# Mutations in a minibinder designed against a bacterial nucleoside 2-deoxyribosyltransferase

Target, a nucleoside 2-deoxyribosyltransferase from the bacterial candidate phyla (possibly a single domain): MSNNKKTIVICSSANFYKHALEVSEQLKEMGYKTLVPITIKKMKRSGNFNASDYRIWFKNPDAFKRKTYLMRNHFNKIAKSDAVLVVNDEKRGIKGYIGANVLMEMGLALHLGKLIYIFNGVPADSPIYEEVRAMQSKIINGDLSKIKL

Starting binder, 65 residues: NPSSDADFQEAHSLVVAAGDDPDRIAFAIAAFREMRRNTDNDEFRDLLDLIIADLEDALKEALSQ

Folding the sequences together gives this model.
């Protein structure tokens, strides 16, 4: 029995965490180890996947220290992984949505030499299209079997 | 800033130091449970609950190898 399972870290807007969790479970069924954003565990436990209920740093000044912790924690997970999978669903009519936090995580992954996979295509008119294309990412169009580690 | 038992930087450092070693992960879980019991900061307590859950999963993975 091999214990050389490859590790995929999921990067996603909190708006997509329900889908990100489903993808994580599918990857585990395929034989991968997965790392997910830590807040998913609270969402799974409560059954509440409304991302706005978890953005508490605007209500309490100390809560931005939590956001800093969450960012650094996920950077550490990226560093421990073999690949990143970006879950980039549609948000407010923007297909393949990638926000600022996920873009920073992709930049870190590029710097660390991690493979970057993207679940959905990124439209050519996206304001971050140049950055995404330059990161040598691979778009899988929902097909997890395209991930090769 | 949680001024009670630990700050957010110390929590991050403990998680990093635990790595993937099951004995170190178990030690970190115990340390975070003690911090959780002793803090009067609700935000820090909530974060500690998430960290503990994450480490419990990591421990399960480390023991299954």

The target site is mostly helical and rich in lysine and arginine. Helix 1 of the binder sets Phe8 against target Lys65 and Arg66, and His12 against Tyr69 and Arg72. Helix 3 runs past target Ile38, Lys41, Lys42, Arg66, Tyr69 and Lys77.

All structures and binding changes described here are computed, not measured. Mutations refer to the binder, and each candidate is compared with the parent sequence, the best design up to that point.

## D54N

D54N is predicted to weaken binding greatly. Asp54, in helix 3, rests against target Ile38 and Lys41 and forms salt bridges with Lys41 and Lys77. With asparagine, the binder cannot be placed reliably. Because the two side chains are nearly the same shape, the lost negative charge is the likely cause. Asp54 stays.

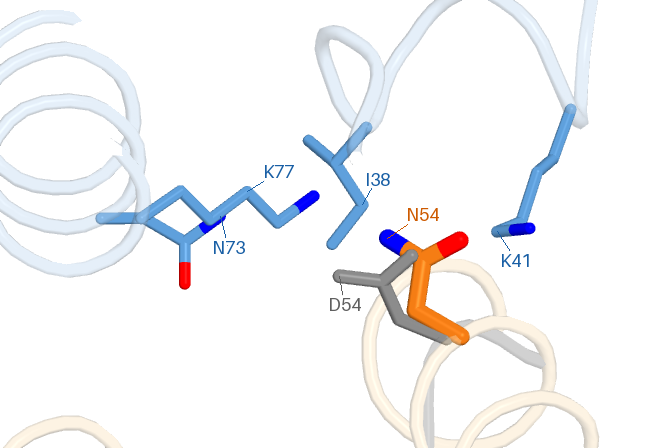
D54N overlaid on the parent's pose, with the old side chain in gray, the new one in orange and target Ile38, Lys41, Asn73 and Lys77 in blue. Each close-up shows one of several predicted models, with close polar atoms joined by dashes; the text goes by what most predictions agree on, which may be fewer bonds.

## L50D

Predicted affinity increases with L50D. Leu50, in helix 3, lies against target Ile38 and Lys42. Aspartate keeps these contacts and adds salt bridges to Lys42, Arg45 and Arg66, while binder Leu47 gains contact with Arg66. A carboxylate apparently suits this cluster of positive charges better than a hydrocarbon does. This candidate becomes the parent sequence.

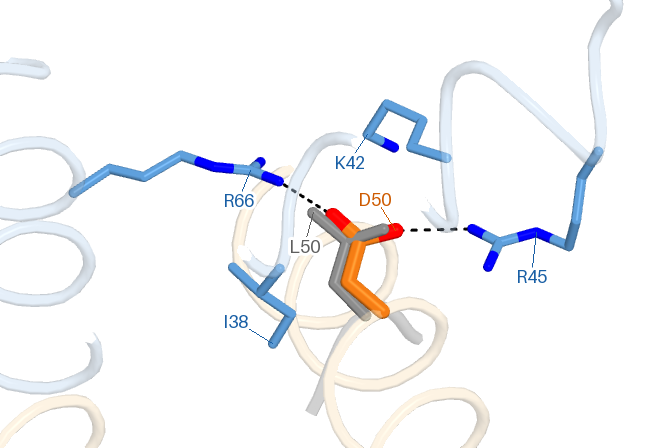
L50D with target Ile38, Lys42, Arg45 and Arg66.

## D57V

The D57V candidate underperforms in silico. Asp57, further along helix 3, pairs with target Lys41. Valine still touches that lysine but cannot form a salt bridge, which suggests that nonpolar contact is a poor substitute here. The mutation is dropped.

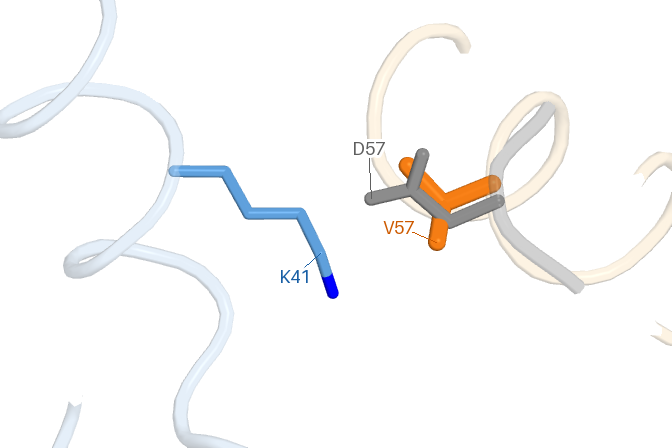
D57V beside target Lys41.

## V15I

The predicted effect of V15I is strongly negative. Val15, in helix 1, only grazes target Tyr69 and Asn73, yet the isoleucine variant has no dependable binding pose. There may be no room for an extra carbon, though such light contacts do not explain so large a change. Valine is retained.

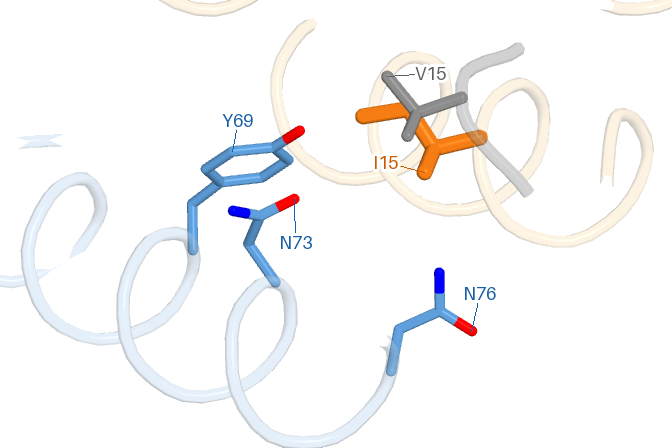
V15I with target Tyr69, Asn73 and Asn76.

## D57W

With D57W, predicted affinity decreases sharply. Tryptophan removes the charge that pairs with target Lys41, and the binder's placement becomes uncertain. Valine also lacks that charge, so the bulk of the indole ring may account for the larger penalty. The parent sequence is unchanged.

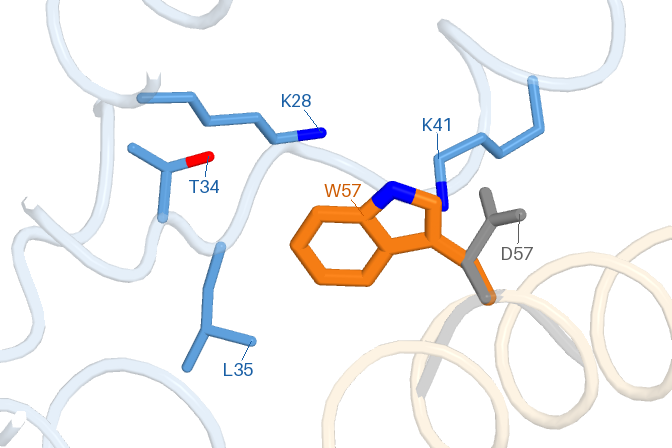
D57W superimposed on the parent's pose, with target Lys28, Thr34, Leu35 and Lys41.

## D54Q

D54Q underperforms by a wide margin in silico. Glutamine can form hydrogen bonds, but it cannot reproduce the salt bridges from Asp54 to target Lys41 and Lys77, and no reliable complex emerges. As with asparagine, polarity without charge appears insufficient, and the mutation is set aside.

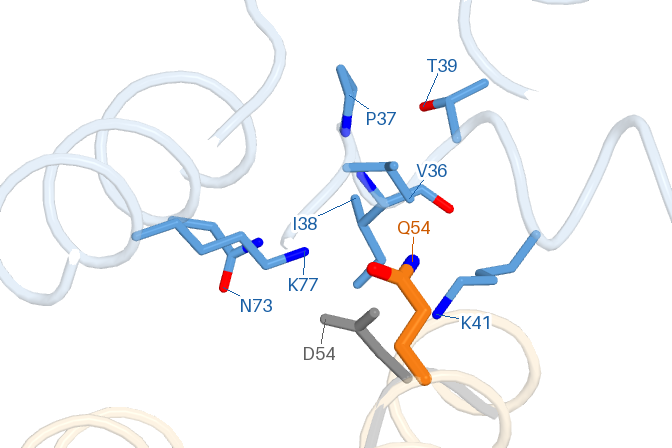
D54Q overlaid on the parent's pose, with nearby target residues including Ile38, Lys41 and Lys77.

## I51P

I51P is predicted to weaken binding severely. Ile51 sits in the middle of helix 3 against target Tyr69, whereas the proline variant has no well-defined pose. Proline lacks the backbone hydrogen needed for helical bonding, so it probably distorts the helix as well as offering the tyrosine less surface. Ile51 stays.

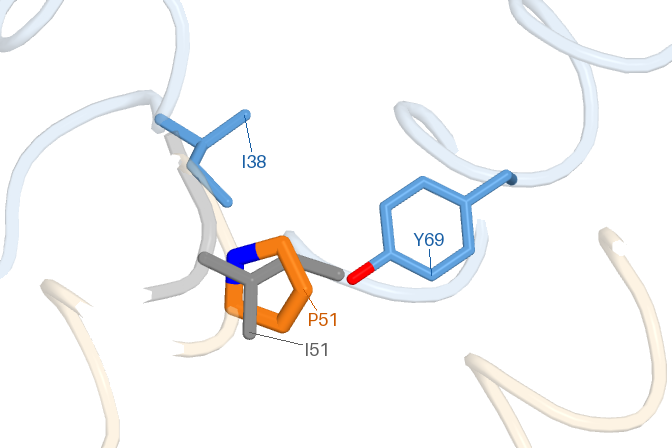
I51P with target Ile38 and Tyr69.

## D54F

Predicted affinity decreases steeply with D54F. A phenyl ring could in principle cover target Ile38, but it gives up the salt bridges to Lys41 and Lys77, and the binder again cannot be positioned with confidence. Amide and aromatic replacements fare alike, pointing to charge as the shared deficit. The candidate is discarded.

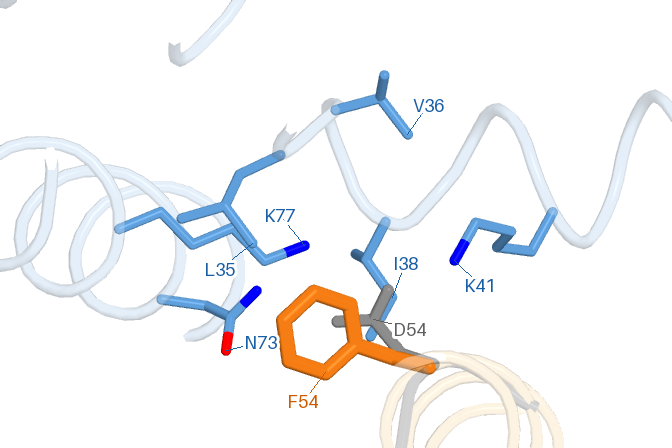
D54F placed on the parent's pose, with surrounding target residues including Ile38, Lys41 and Lys77.

## D46P

For D46P, the predicted effect is large and negative. Asp46, early in helix 3, forms salt bridges with target Lys42 and Arg66, while proline only brushes Arg66. Lost charge pairing and a disturbed helix are both plausible causes, and this candidate cannot separate them. Asp46 is kept.

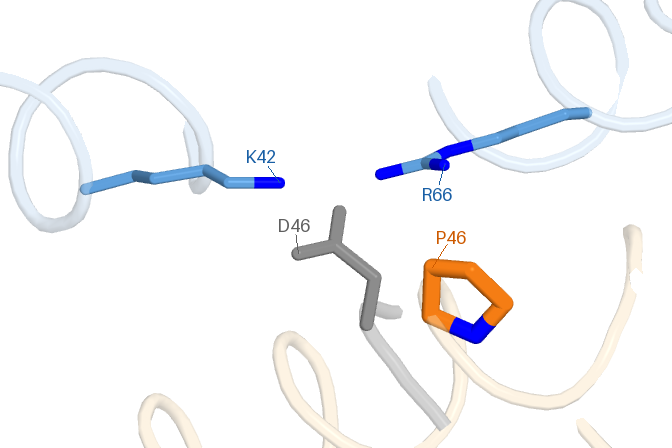
D46P with target Lys42 and Arg66.

## L47M

L47M underperforms the parent sequence in silico. Leu47, in helix 3, contacts target Arg66 and Tyr69; methionine keeps Arg66 but trades Tyr69 for Leu70. Binder Phe8 and Phe32 now meet Tyr69, and Phe44 meets Arg66. However, Phe8 leaves Lys65, and both Asp46 and Asp50 lose their salt bridges to Arg66. The new packing seems not to repay those losses, and leucine remains.

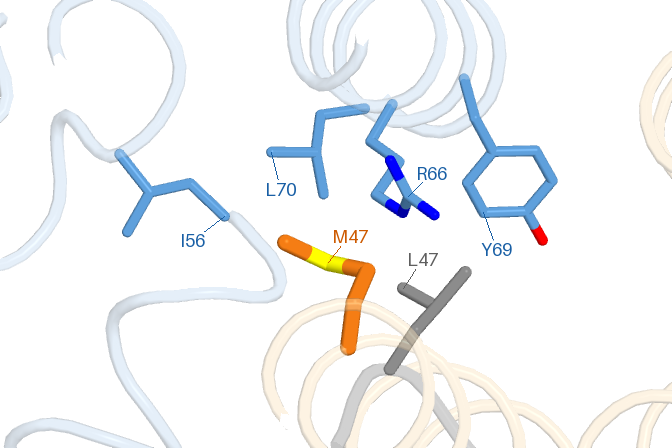
L47M with target Ile56, Arg66, Tyr69 and Leu70.

## A53H

A53H is predicted to strengthen binding. Ala53, in helix 3, scarcely reaches target Arg45, whereas histidine lies against it. The larger, polar ring probably supplies contact surface that a methyl group cannot. His53 joins Asp50 in the new parent sequence.

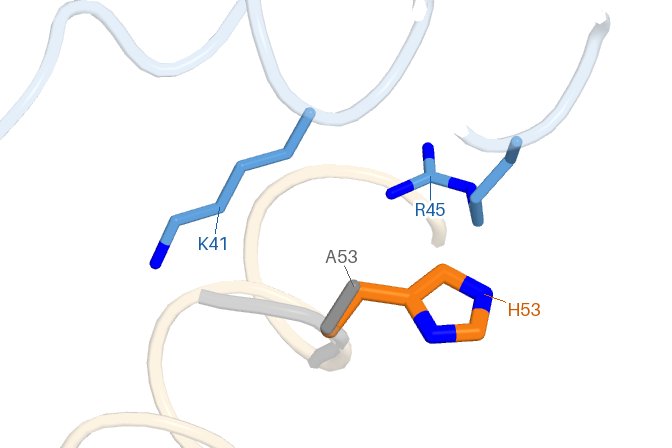
A53H with target Lys41 and Arg45.

## Q9R + H12S + V16A

Together, Q9R + H12S + V16A, all in helix 1, have a negative predicted effect. Gln9 hydrogen-bonds to target Arg72, but Arg9 has no lasting partner. Ser12 keeps the contact of His12 with Tyr69 and loses Arg72. Position 16 only skims Asn76 in either form.

Elsewhere, binder Phe8 shifts from Lys65 to Tyr69, Leu47 leaves Tyr69, His53 gains a hydrogen bond to Arg45, and Glu61 gains a salt bridge to Lys33. Releasing Arg72 may explain the decline, but no single mutation can be blamed. None is carried forward.

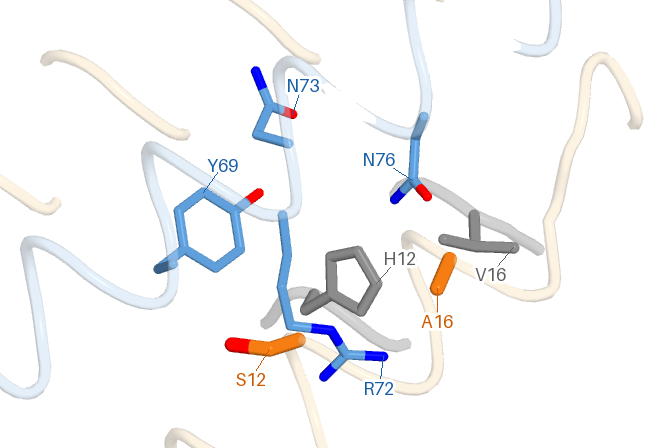
H12S and V16A with target Tyr69, Arg72, Asn73 and Asn76.

## E61R

Predicted affinity decreases markedly with E61R. Glu61, near the end of helix 3, lies against Lys33 on a target strand. Arginine instead brings a positive charge close to target Lys41, so repulsion is a likely explanation. Glutamate is retained.

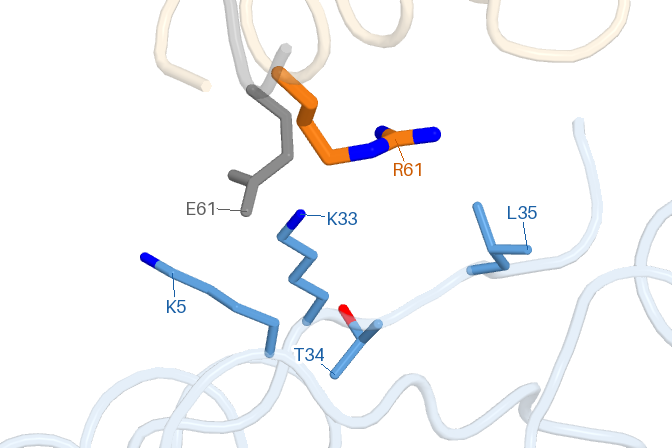
E61R with target Lys5, Lys33, Thr34 and Leu35.

## D5H

D5H leaves predicted affinity essentially unchanged. Asp5, in helix 1, touches target Lys65 and forms a salt bridge with it; histidine keeps only the packing. This peripheral charge pair seems to matter less than those on helix 3. The parent sequence keeps Asp5.

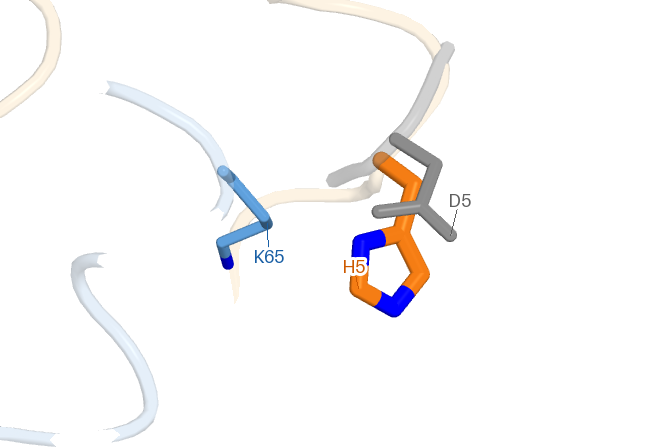
D5H beside target Lys65.

## S4K + H53F + D54L

The S4K + H53F + D54L candidate underperforms heavily in silico. In the parent, loop residue Ser4 lightly touches target Lys65, His53 lies on Arg45, and Asp54 contacts Ile38 while pairing with Lys41 and Lys77. The variant yields no reliable pose. Given the earlier results at position 54, losing that aspartate could suffice, but the effects of Lys4 and Phe53 remain unresolved. The set is dropped.

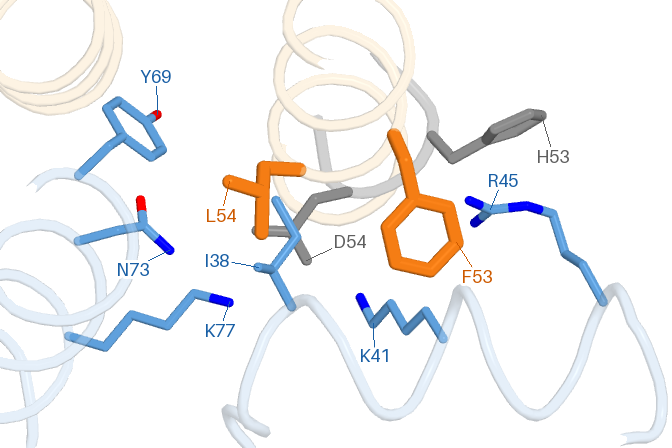
D54L and H53F overlaid on the parent's pose, with target Ile38, Lys41, Arg45, Tyr69, Asn73 and Lys77.

## E10R + A26R + E43L

E10R + A26R + E43L outperforms the parent sequence in silico. Positions 10 (helix 1) and 26 (helix 2) make no persistent target contact before or after. In helix 3, Glu43 touches target Arg66 and forms a salt bridge with it, whereas Leu43 rests on Ala63. Binder Leu47 also loses contact with Arg66.

Leucine may suit the small nonpolar surface of Ala63 while Asp46 and Asp50 continue to satisfy Arg66. The contacts alone do not settle this, and the gain belongs to the set as a whole. All three mutations are kept.

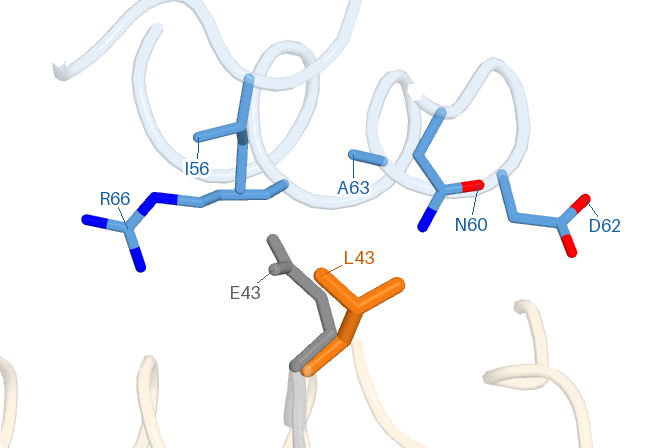
E43L with target Ile56, Asn60, Asp62, Ala63 and Arg66.

## Final design and target preferences

The best design carries E10R + A26R + E43L + L50D + A53H. It far outperforms the starting binder in silico, and its interface is predicted with confidence.

Final sequence: NPSSDADFQRAHSLVVAAGDDPDRIRFAIAAFREMRRNTDNDLFRDLLDDIIHDLEDALKEALSQ

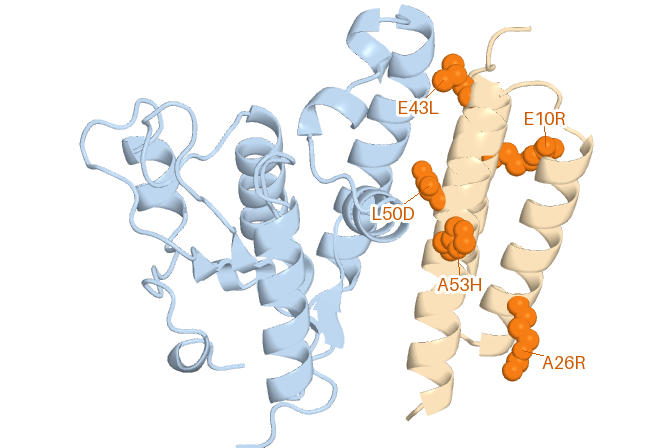
The final complex, with the target in pale blue, the binder in pale orange and side chains that differ from the start as orange spheres.

Above all, the predictions favor an acidic face on binder helix 3. Asp46 and Asp50 share target Lys42 and Arg66, and Asp50 also reaches Arg45. Asp54 bridges Lys41 and Lys77 and tolerates none of the neutral replacements tried, while Asp57 adds support at Lys41. Not every charge pair is needed, since those of Asp5 and Glu43 can be given up in the candidates examined.

Around these charges, the models favor nonpolar Leu47 and Ile51 against target Tyr69, and histidine over alanine at position 53 against Arg45. Helix 1 contributes Phe8 at Lys65 and Arg66, with polar Gln9 and His12 at Arg72, and loop residue Asp20 pairs with Lys80, though none of these is tested alone.

The predictions argue against neutralizing the helix 3 aspartates, placing proline at position 46 or 51, introducing arginine at position 61, and making even the conservative changes V15I and L47M beside Tyr69.